Minibinder variants against the exodeoxyribonuclease 7 small subunit

A tyrosine stands in the middle of the site on the exodeoxyribonuclease 7 small subunit, offering a binder both a ring to pack against and a hydroxyl for hydrogen bonding. The binder here is a helical minibinder of 94 residues. All structures and binding changes are computed, not measured, and reflect how a prediction rates each variant's interface.

Target sequence: MAEKKNLSFEEALEKLEASAECLKSDQISLEEALKSFEKGIEYYNKCSSILNNAKQKIEVYSKE

Starting binder: MSPKQRRIIQKFSKELEALIKVLLEFIPSIVKNVPKMPKKKKSALNHLTKIRIDANKNISDKQNSPHKKQYKKVVKKLIYLDKKADEAIKEILN

Backbone model:
């Protein structure tokens, strides 16, 4: 593990799920809702990026 | 298809299914909070639209894949995800 920003798919997914859970709370402040919303977008983009890279690997193997 | 190809496709499909499951929790949470965050309404709509674009690209790619049968389950979940994101966009615009 070199840096925090190099999350595995499972780690990014867990963080996305945590953002969703925070946003479900009836007691969340505006500031916390804004933070959780932005974090959720960030982690969705990370999950999507990881899966896109995996798709490229499938395409390479399929040519064989 | 090789056994290695099959395992890679199965792993990819399982990860994508897991992402869909979490997105189905995230979408209603966005809708619930947009009234609190009116300055983020445009951003929420853009994000939901991106989820729809990504889902539809995935559906097209998988239905046109030589491995279409292996993707059948996840494609059904992607169609449902797209429907829920569409409903969320309409709810926010109401």
């Amino acid at each position: 593990m070199a840096e925090k920003k190099n999350l595995s798919f499972e780690e990014a997914l867990e963080k996305l799920e945590a953002s969703a859970e925070c946003l479900k709370s009836d007691q969340i402040s505006l500031e916390e809702a804004l933070k959780s919303f932005e974090k959720g977008i960030e982690y969705y983009n990370k999950c999507s990026s990881i899966l896109n890279n995996a798709k490229q690997k499938i395409e390479v193997y399929s040519k064989e | 298809m090789s056994p290695k190809q099959r395992r890679i496709i199965q792993k990819f499909s399982k990860e994508l299914e897991a992402l869909i499951k979490v997105l189905l929790e995230f979408i209603p949470s966005i809708v619930k909070n947009v009234p609190k965050m009116p300055k983020k309404k445009k951003s929420a709509l853009n994000h939901l639209t991106k989820i729809r674009i990504d889902a539809n690209k995935n559906i097209s790619d998988k239905q046109n894949s030589p491995h279409k049968k292996q993707y059948k389950k996840v494609v059904k979940k992607l169609i449902y995800l797209d429907k829920k994101a569409d409903e969320a966009i309409k709810e926010i615009l109401n």

The tyrosine is target Y44, and binder L19, L23, I51 and D54 gather around it. Binder helix 1 runs the length of the mostly helical site, from target Y61 at one end to target L23 and K24 at the other. A loop then crosses target L34 and F37, and helix 2 runs back past target I41, Y44 and K55. Each trial is built on and compared with the baseline, the best design so far.

Trial 1. Predicted annotation for E25K: affinity-neutral. Binder E25, on helix 1, lies close to the like charges of target E17 and E21. Lysine replaces that repulsion with a salt bridge to E17. The exchange looks favorable, but charge pairs open to water are often worth little, which may be the case here. The starting design remains the baseline.

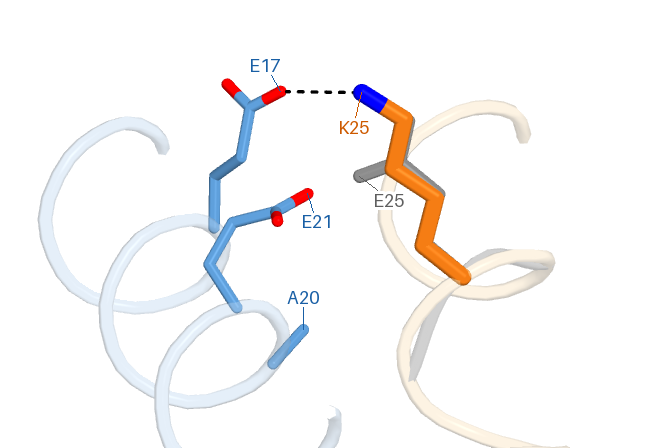
E25K beside target E17, A20 and E21, with the old side chain in gray, the new one in orange and target residues in blue. Here and below, any dashes link polar atoms that lie close in one sampled model; the text follows the consensus of the predictions, so the two can differ.

Trial 2. Once S29F/I51S is introduced, the binder is predicted to hold the target far more loosely. In the baseline, S29 on helix 1 hydrogen bonds to the backbone of target A20 and touches target L23, while I51 on helix 2 rests against target Y44. The variant cannot be placed reliably, so its contacts are unknown. Phenylalanine may crowd a close approach, or serine may leave the tyrosine uncovered. Neither mutation is kept.

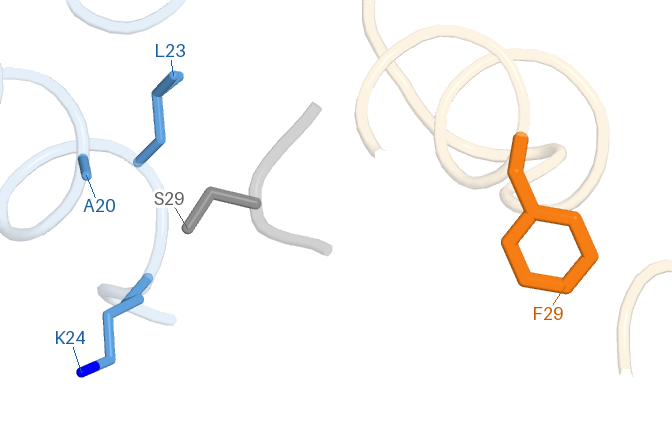
S29F near target A20, L23 and K24, with the variant overlaid on the baseline pose.

Trial 3. V22R/F26T appears to impair predicted binding severely. Both positions are on helix 1, where V22 meets target L13, L16 and E17, and F26 lies among target L16, A20, L23 and G40. No dependable arrangement emerges for the variant. A long charged side chain and a small polar one both seem poor matches for this largely nonpolar patch, though their effects cannot be separated. The baseline stands.

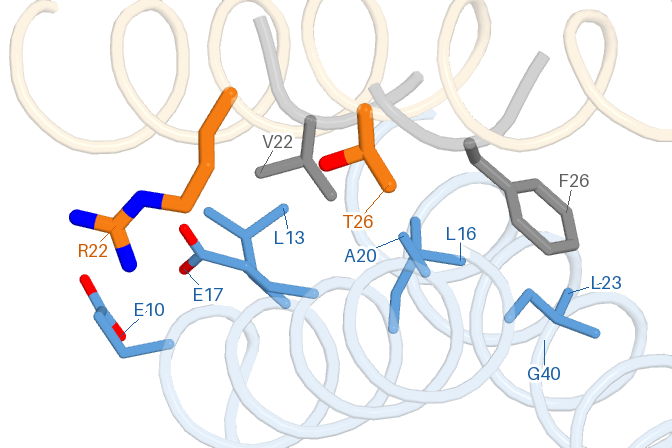
V22R/F26T superimposed on the baseline pose, with target L13, L16, E17, A20, L23 and G40.

Trial 4. Predicted annotation for A44G/K50Y: strongly affinity-reducing. On helix 2 of the baseline, A44 sits against target F37 and K50 hydrogen bonds to target N45. The variant's position on the target is uncertain. Glycine removes the methyl group that meets the ring and tends to loosen helices, while tyrosine is bulkier and less adaptable than lysine. Either could be responsible, and both are dropped.

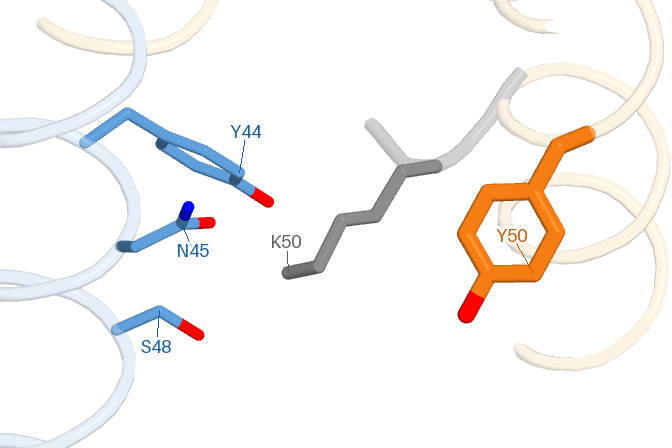
K50Y near target Y44, N45 and S48, with the variant set onto the baseline pose.

Trial 5. With I8M in place, the binder is predicted to bind more tightly. I8, early in helix 1, contacts target I58 and Y61, whereas methionine contacts K57 and I58. Its flexible, unbranched chain may follow this surface more easily. Other contacts shift too: binder S2 gains a hydrogen bond to target Y61, binder S29 and K50 lose theirs, and binder F12 leaves target A54. The gain therefore need not be local. I8M enters the baseline.

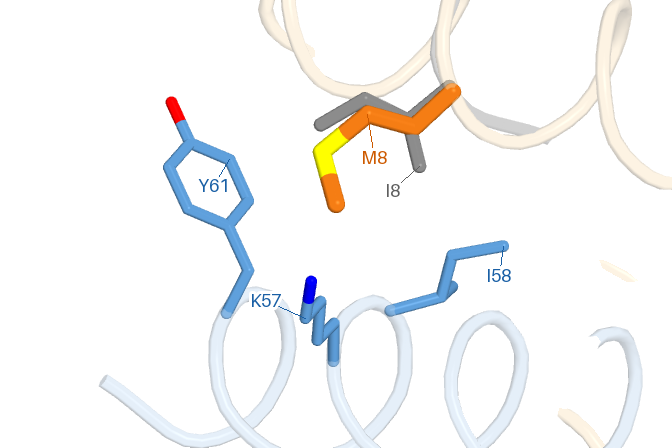
I8M with target K57, I58 and Y61.

Trial 6. E25L appears to have essentially no effect on modelled binding. In the current baseline, binder E25 is still near target E17 but also leans on target K24 and forms a salt bridge with it. Leucine only grazes target E17, A20, E21 and K24. Losing a repulsion and an attraction together may roughly cancel, with little packing added at this position. E25 stays.

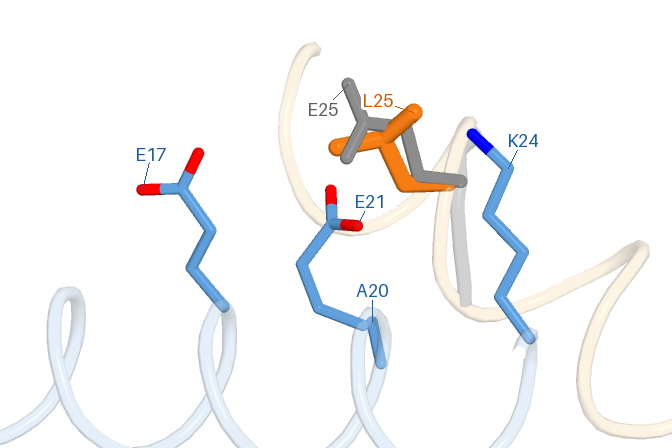
E25L with target E17, A20, E21 and K24.

Trial 7. Predicted annotation for F26D: strongly affinity-reducing. This mutation isolates the binder ring that covers target L16, A20, L23 and G40, and without it the prediction settles on no trustworthy complex. The small alanine and glycine probably leave a hollow that phenylalanine fills. Aspartate would leave much of that space empty and bring a charge into nonpolar surroundings. F26 is retained.

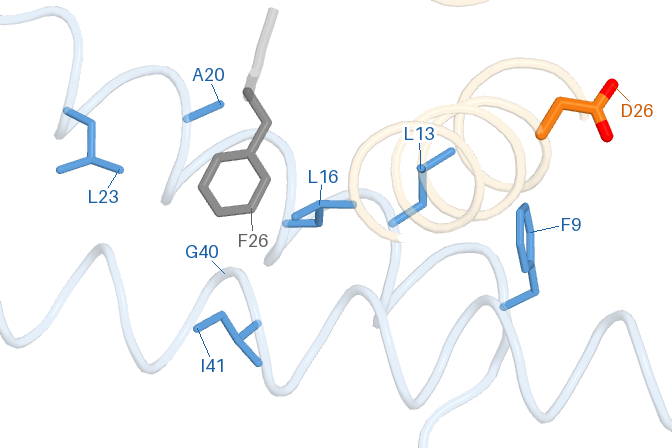
F26D overlaid on the baseline pose, among target L16, A20, L23, G40 and I41.

Trial 8. When E25K is made on the baseline carrying M8, the binder is predicted to bind as before. Lysine gives up the glutamate's pairing with target K24 and forms salt bridges with target E17 and E21. Acidic, basic and nonpolar side chains have now fared alike at binder position 25, which suggests that it contributes little. The baseline is unchanged.

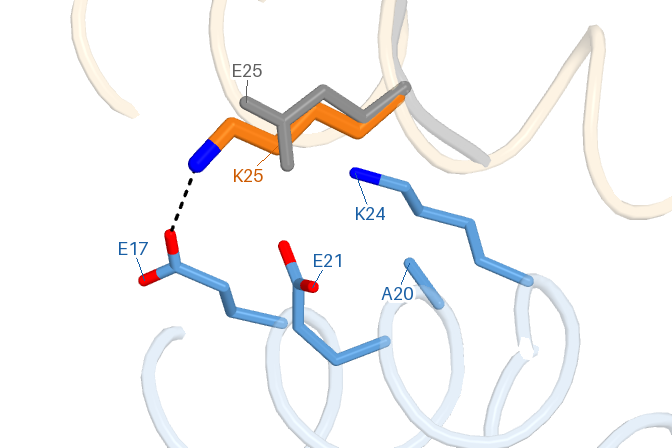
E25K with target E17, A20, E21 and K24.

Trial 9. D54E appears to leave predicted binding about where it is. Binder D54, on helix 2, hydrogen bonds to target Y44. The longer glutamate keeps that bond and also reaches target S48, while binder K50 regains its bond to target N45. The added bonds may only repay the cost of shedding water and ordering a longer side chain. D54 stays.

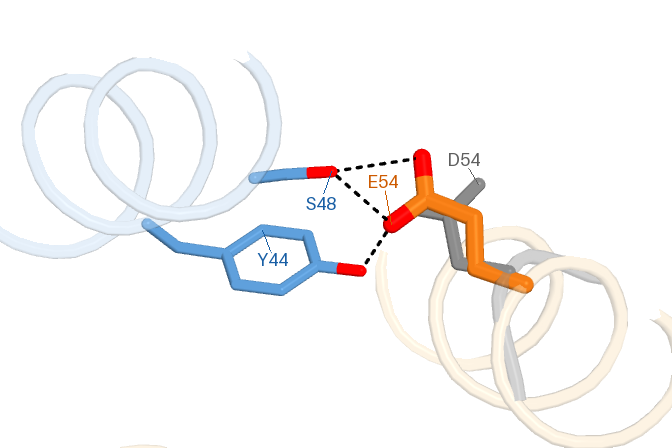
D54E with target Y44 and S48.

Trial 10. Predicted annotation for L23I/I51Y: strongly affinity-reducing. Binder L23 and I51 press on target Y44 from helices 1 and 2, and the variant yields no reliable placement. Isoleucine moves a branch next to the backbone, and tyrosine adds a large ring that may not fit. Both this trial and trial 2 alter I51, which casts suspicion on that position, but neither alters it alone. The pair is discarded.

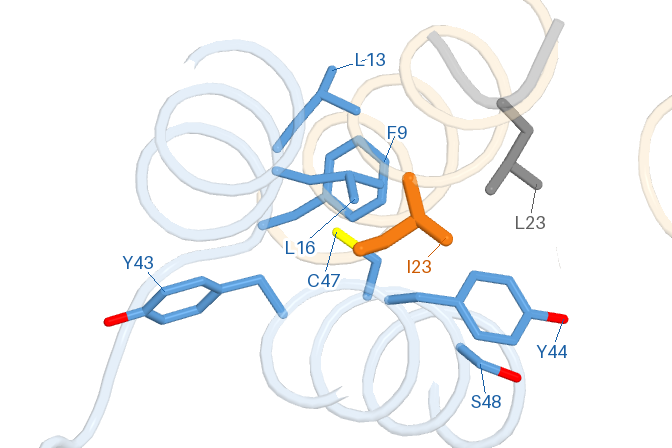
L23I superimposed on the baseline pose, near target L13, L16, Y43, Y44 and C47.

Trial 11. Once Q5L is made, the binder is expected to bind the target more tightly. Q5, near the start of helix 1, touches target Y61 and hydrogen bonds to target S62. Leucine packs against both, and binder M8 now reaches Y61 as well, although binder H67 loses its hydrogen bond to S62. Nonpolar cover around the Y61 ring seems to be worth more than these polar links. Q5L joins I8M in the baseline.

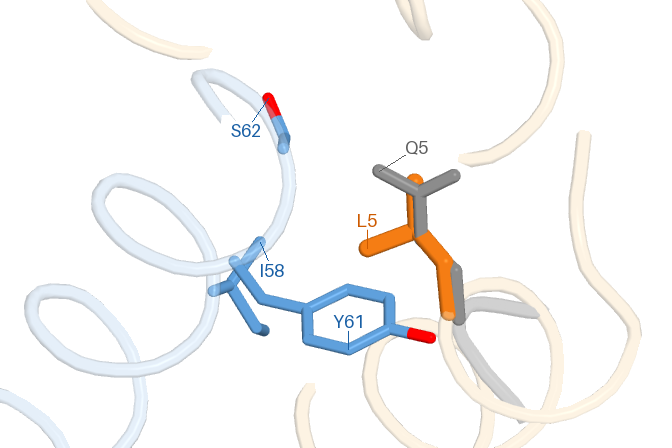
Q5L with target I58, Y61 and S62.

Trial 12. N33M/M37F appears to weaken computed binding greatly. In the baseline, N33 on helix 1 touches target L23 and hydrogen bonds to its backbone, while M37 in the loop lies against target A33, L34 and F37. The variant docks differently, with both new side chains on target L30. Methionine cannot replace the amide's hydrogen bond, and a rigid ring may not fit where M37 does, so either might drive the shift. Neither is carried forward.

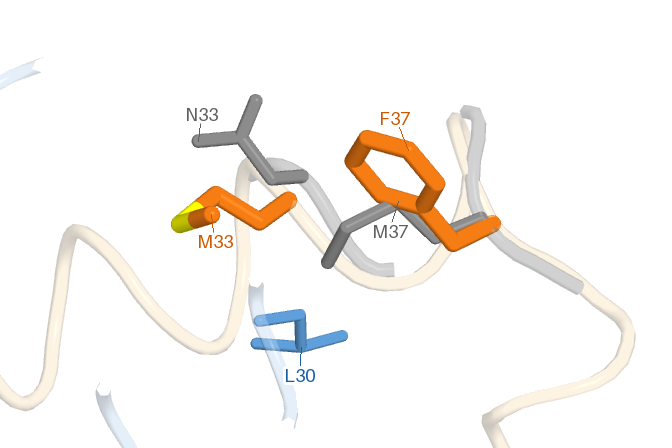
N33M/M37F with target L30, the baseline binder overlaid on the variant's pose.

Trial 13. Predicted annotation for L19F: strongly affinity-reducing. Binder L19, midway along helix 1, is tucked among target L13, Y44 and C47. With phenylalanine, the complex is too uncertain for contacts to be read. Since the side chain remains nonpolar, size or shape is the likely problem, with the ring perhaps wedging the helices apart. L19 stays.

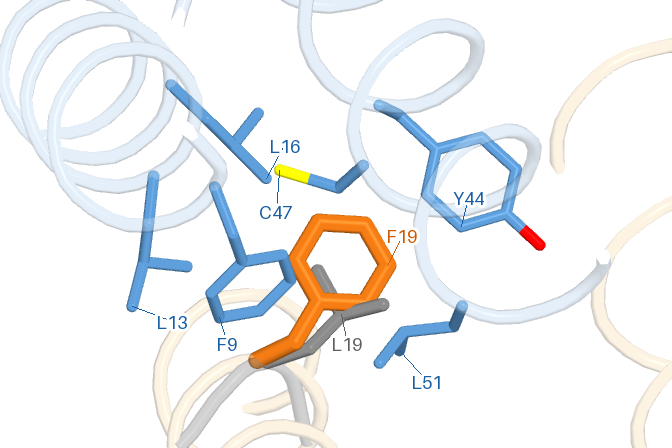
L19F set onto the baseline pose, among target F9, L13, Y44, C47 and L51.

Trial 14. With L19V/Y71Q, the binder is predicted to bind more loosely. Valine keeps target Y44 and C47 but exchanges L13 for F9. Binder Y71, on helix 3, only brushes target I58, and glutamine there makes no lasting contact. Valine may underfill a space that phenylalanine overfills, though losing Y71 could also affect the binder's own fold. The baseline keeps both original residues.

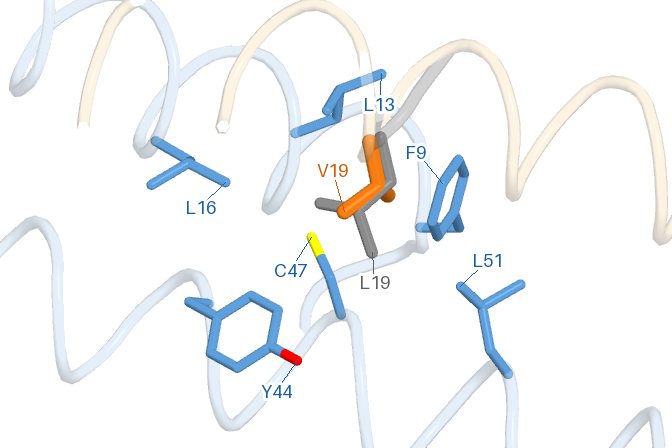
L19V with target F9, L13, Y44, C47 and L51.

Trial 15. M8I appears to make no real difference to predicted binding. The restored isoleucine contacts target I58 and Y61 but not K57. Binder L5 loses touch with target S62, and binder H67 recovers its hydrogen bond there. The advantage of methionine in trial 5 thus seems to depend on context, fading once leucine occupies position 5. M8 remains in the baseline.

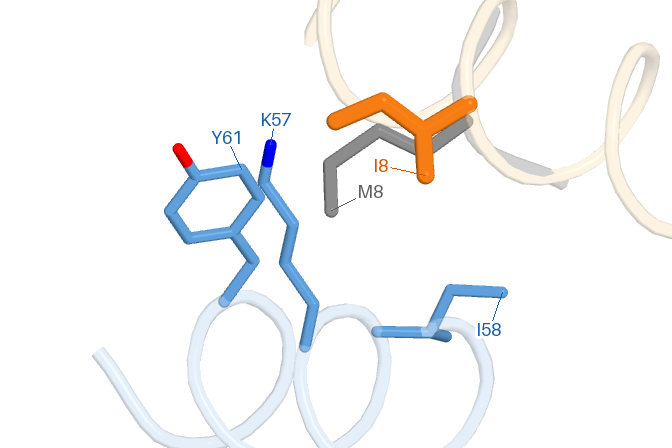
M8I with target K57, I58 and Y61.

Trial 16. Predicted annotation for K4W/E15D: affinity-neutral. Both helix 1 positions keep their partners, with tryptophan on target Y61 and aspartate on target F9. Nearby, binder L5 moves from target Y61 to I58. The large ring may simply redistribute packing at this end without adding to it. Neither mutation is taken up.

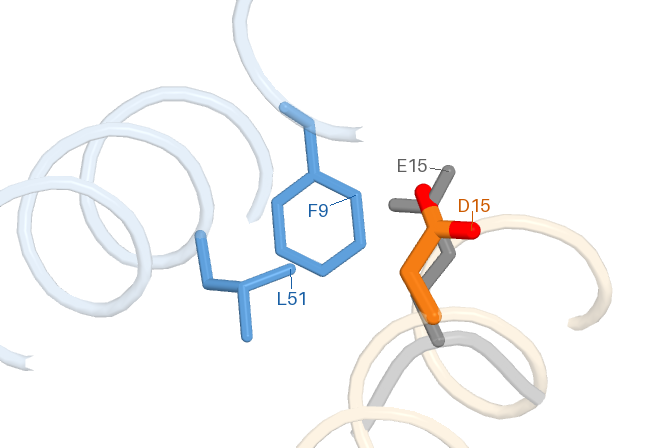
E15D with target F9 and L51.

Trial 17. Once L23T/S29A is introduced, the modelled binder holds the target more tightly. On helix 1, threonine keeps the leucine's contact with target Y44, and alanine touches target K24 as well as the serine's partner, target L23. Binder L19 also gains target F9, and binder D54 gains a hydrogen bond to target S48. Smaller side chains may let the helices settle closer, but neither mutation can be credited alone. Both enter the baseline.

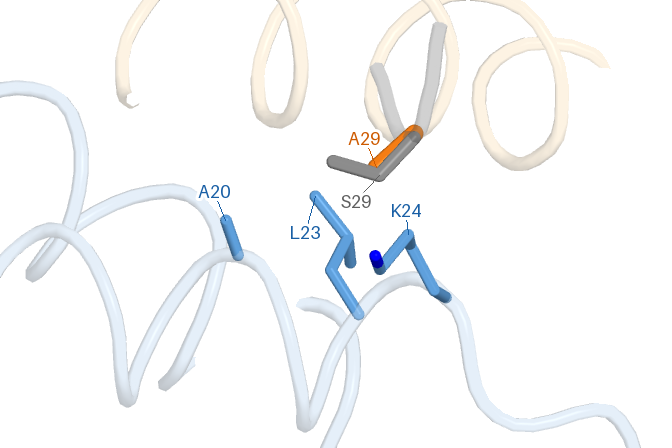
S29A with target A20, L23 and K24.

Trial 18. M37L appears to have no appreciable effect on predicted binding. Leucine in the binder loop keeps target A33 and L34 but loses the methionine's contact with target F37. Binder I30, K40, S43 and A44 also surround that ring in the baseline, which may make the loss easy to absorb. M37 stays.

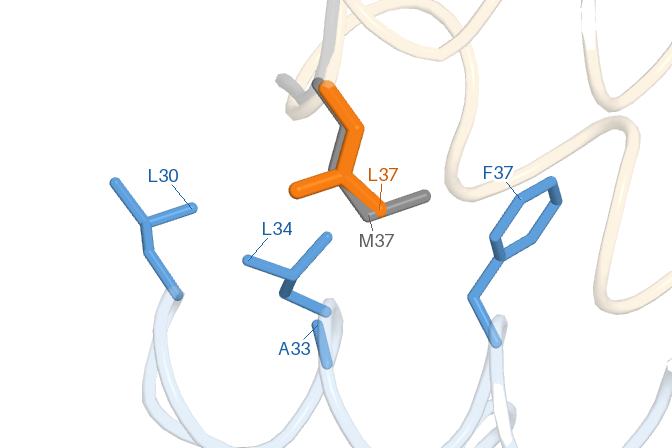
M37L with target L30, A33, L34 and F37.

The best design of the series is the trial 17 variant, which carries Q5L/I8M/L23T/S29A. Its predicted binding is far better than that of the start, and its interface is modelled with confidence.

Final binder: MSPKLRRMIQKFSKELEALIKVTLEFIPAIVKNVPKMPKKKKSALNHLTKIRIDANKNISDKQNSPHKKQYKKVVKKLIYLDKKADEAIKEILN

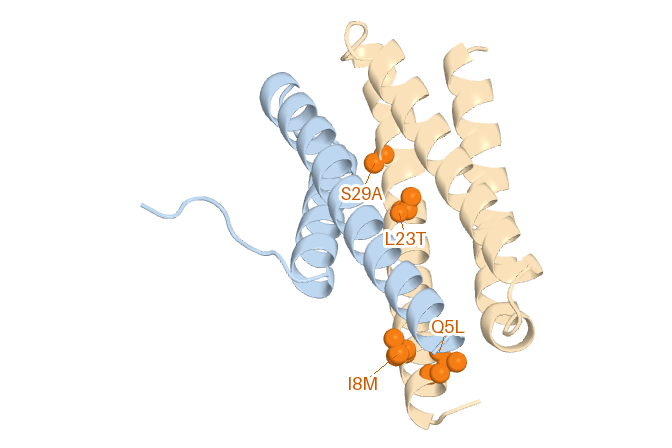
The whole final complex, with the target in pale blue, the binder in pale orange and the side chains that differ from the start as orange spheres.

Against this target, the predictions favor a long nonpolar face with closely fitted side chains. The clearest evidence is at binder positions 19 and 26. Position 19 favors leucine against target L13, Y44 and C47, and does not tolerate phenylalanine. Position 26 favors phenylalanine over target L16, A20, L23 and G40, and does not tolerate aspartate. Near target I58 and Y61, leucine is preferred to glutamine at position 5, and with it either methionine or isoleucine serves at position 8.

Paired mutations give less certain guidance. The predictions favor threonine at binder position 23 together with alanine at 29, and they favor keeping binder V22, N33, A44, K50 and I51, each of which is replaced only in a pair that fares much worse. Around target Y44, that means compact side chains, along with a hydrogen bond from aspartate or glutamate at position 54. Loop position 37 accepts methionine or leucine.

The changes to avoid, on these predictions, are new charges on the nonpolar patch under binder positions 22 and 26, and new aromatic rings at position 19 or, more tentatively, at 29, 37, 50 and 51. Matching charges at position 25 or lengthening the acid at 54 brings no predicted gain, so shape and nonpolar fit appear to come first.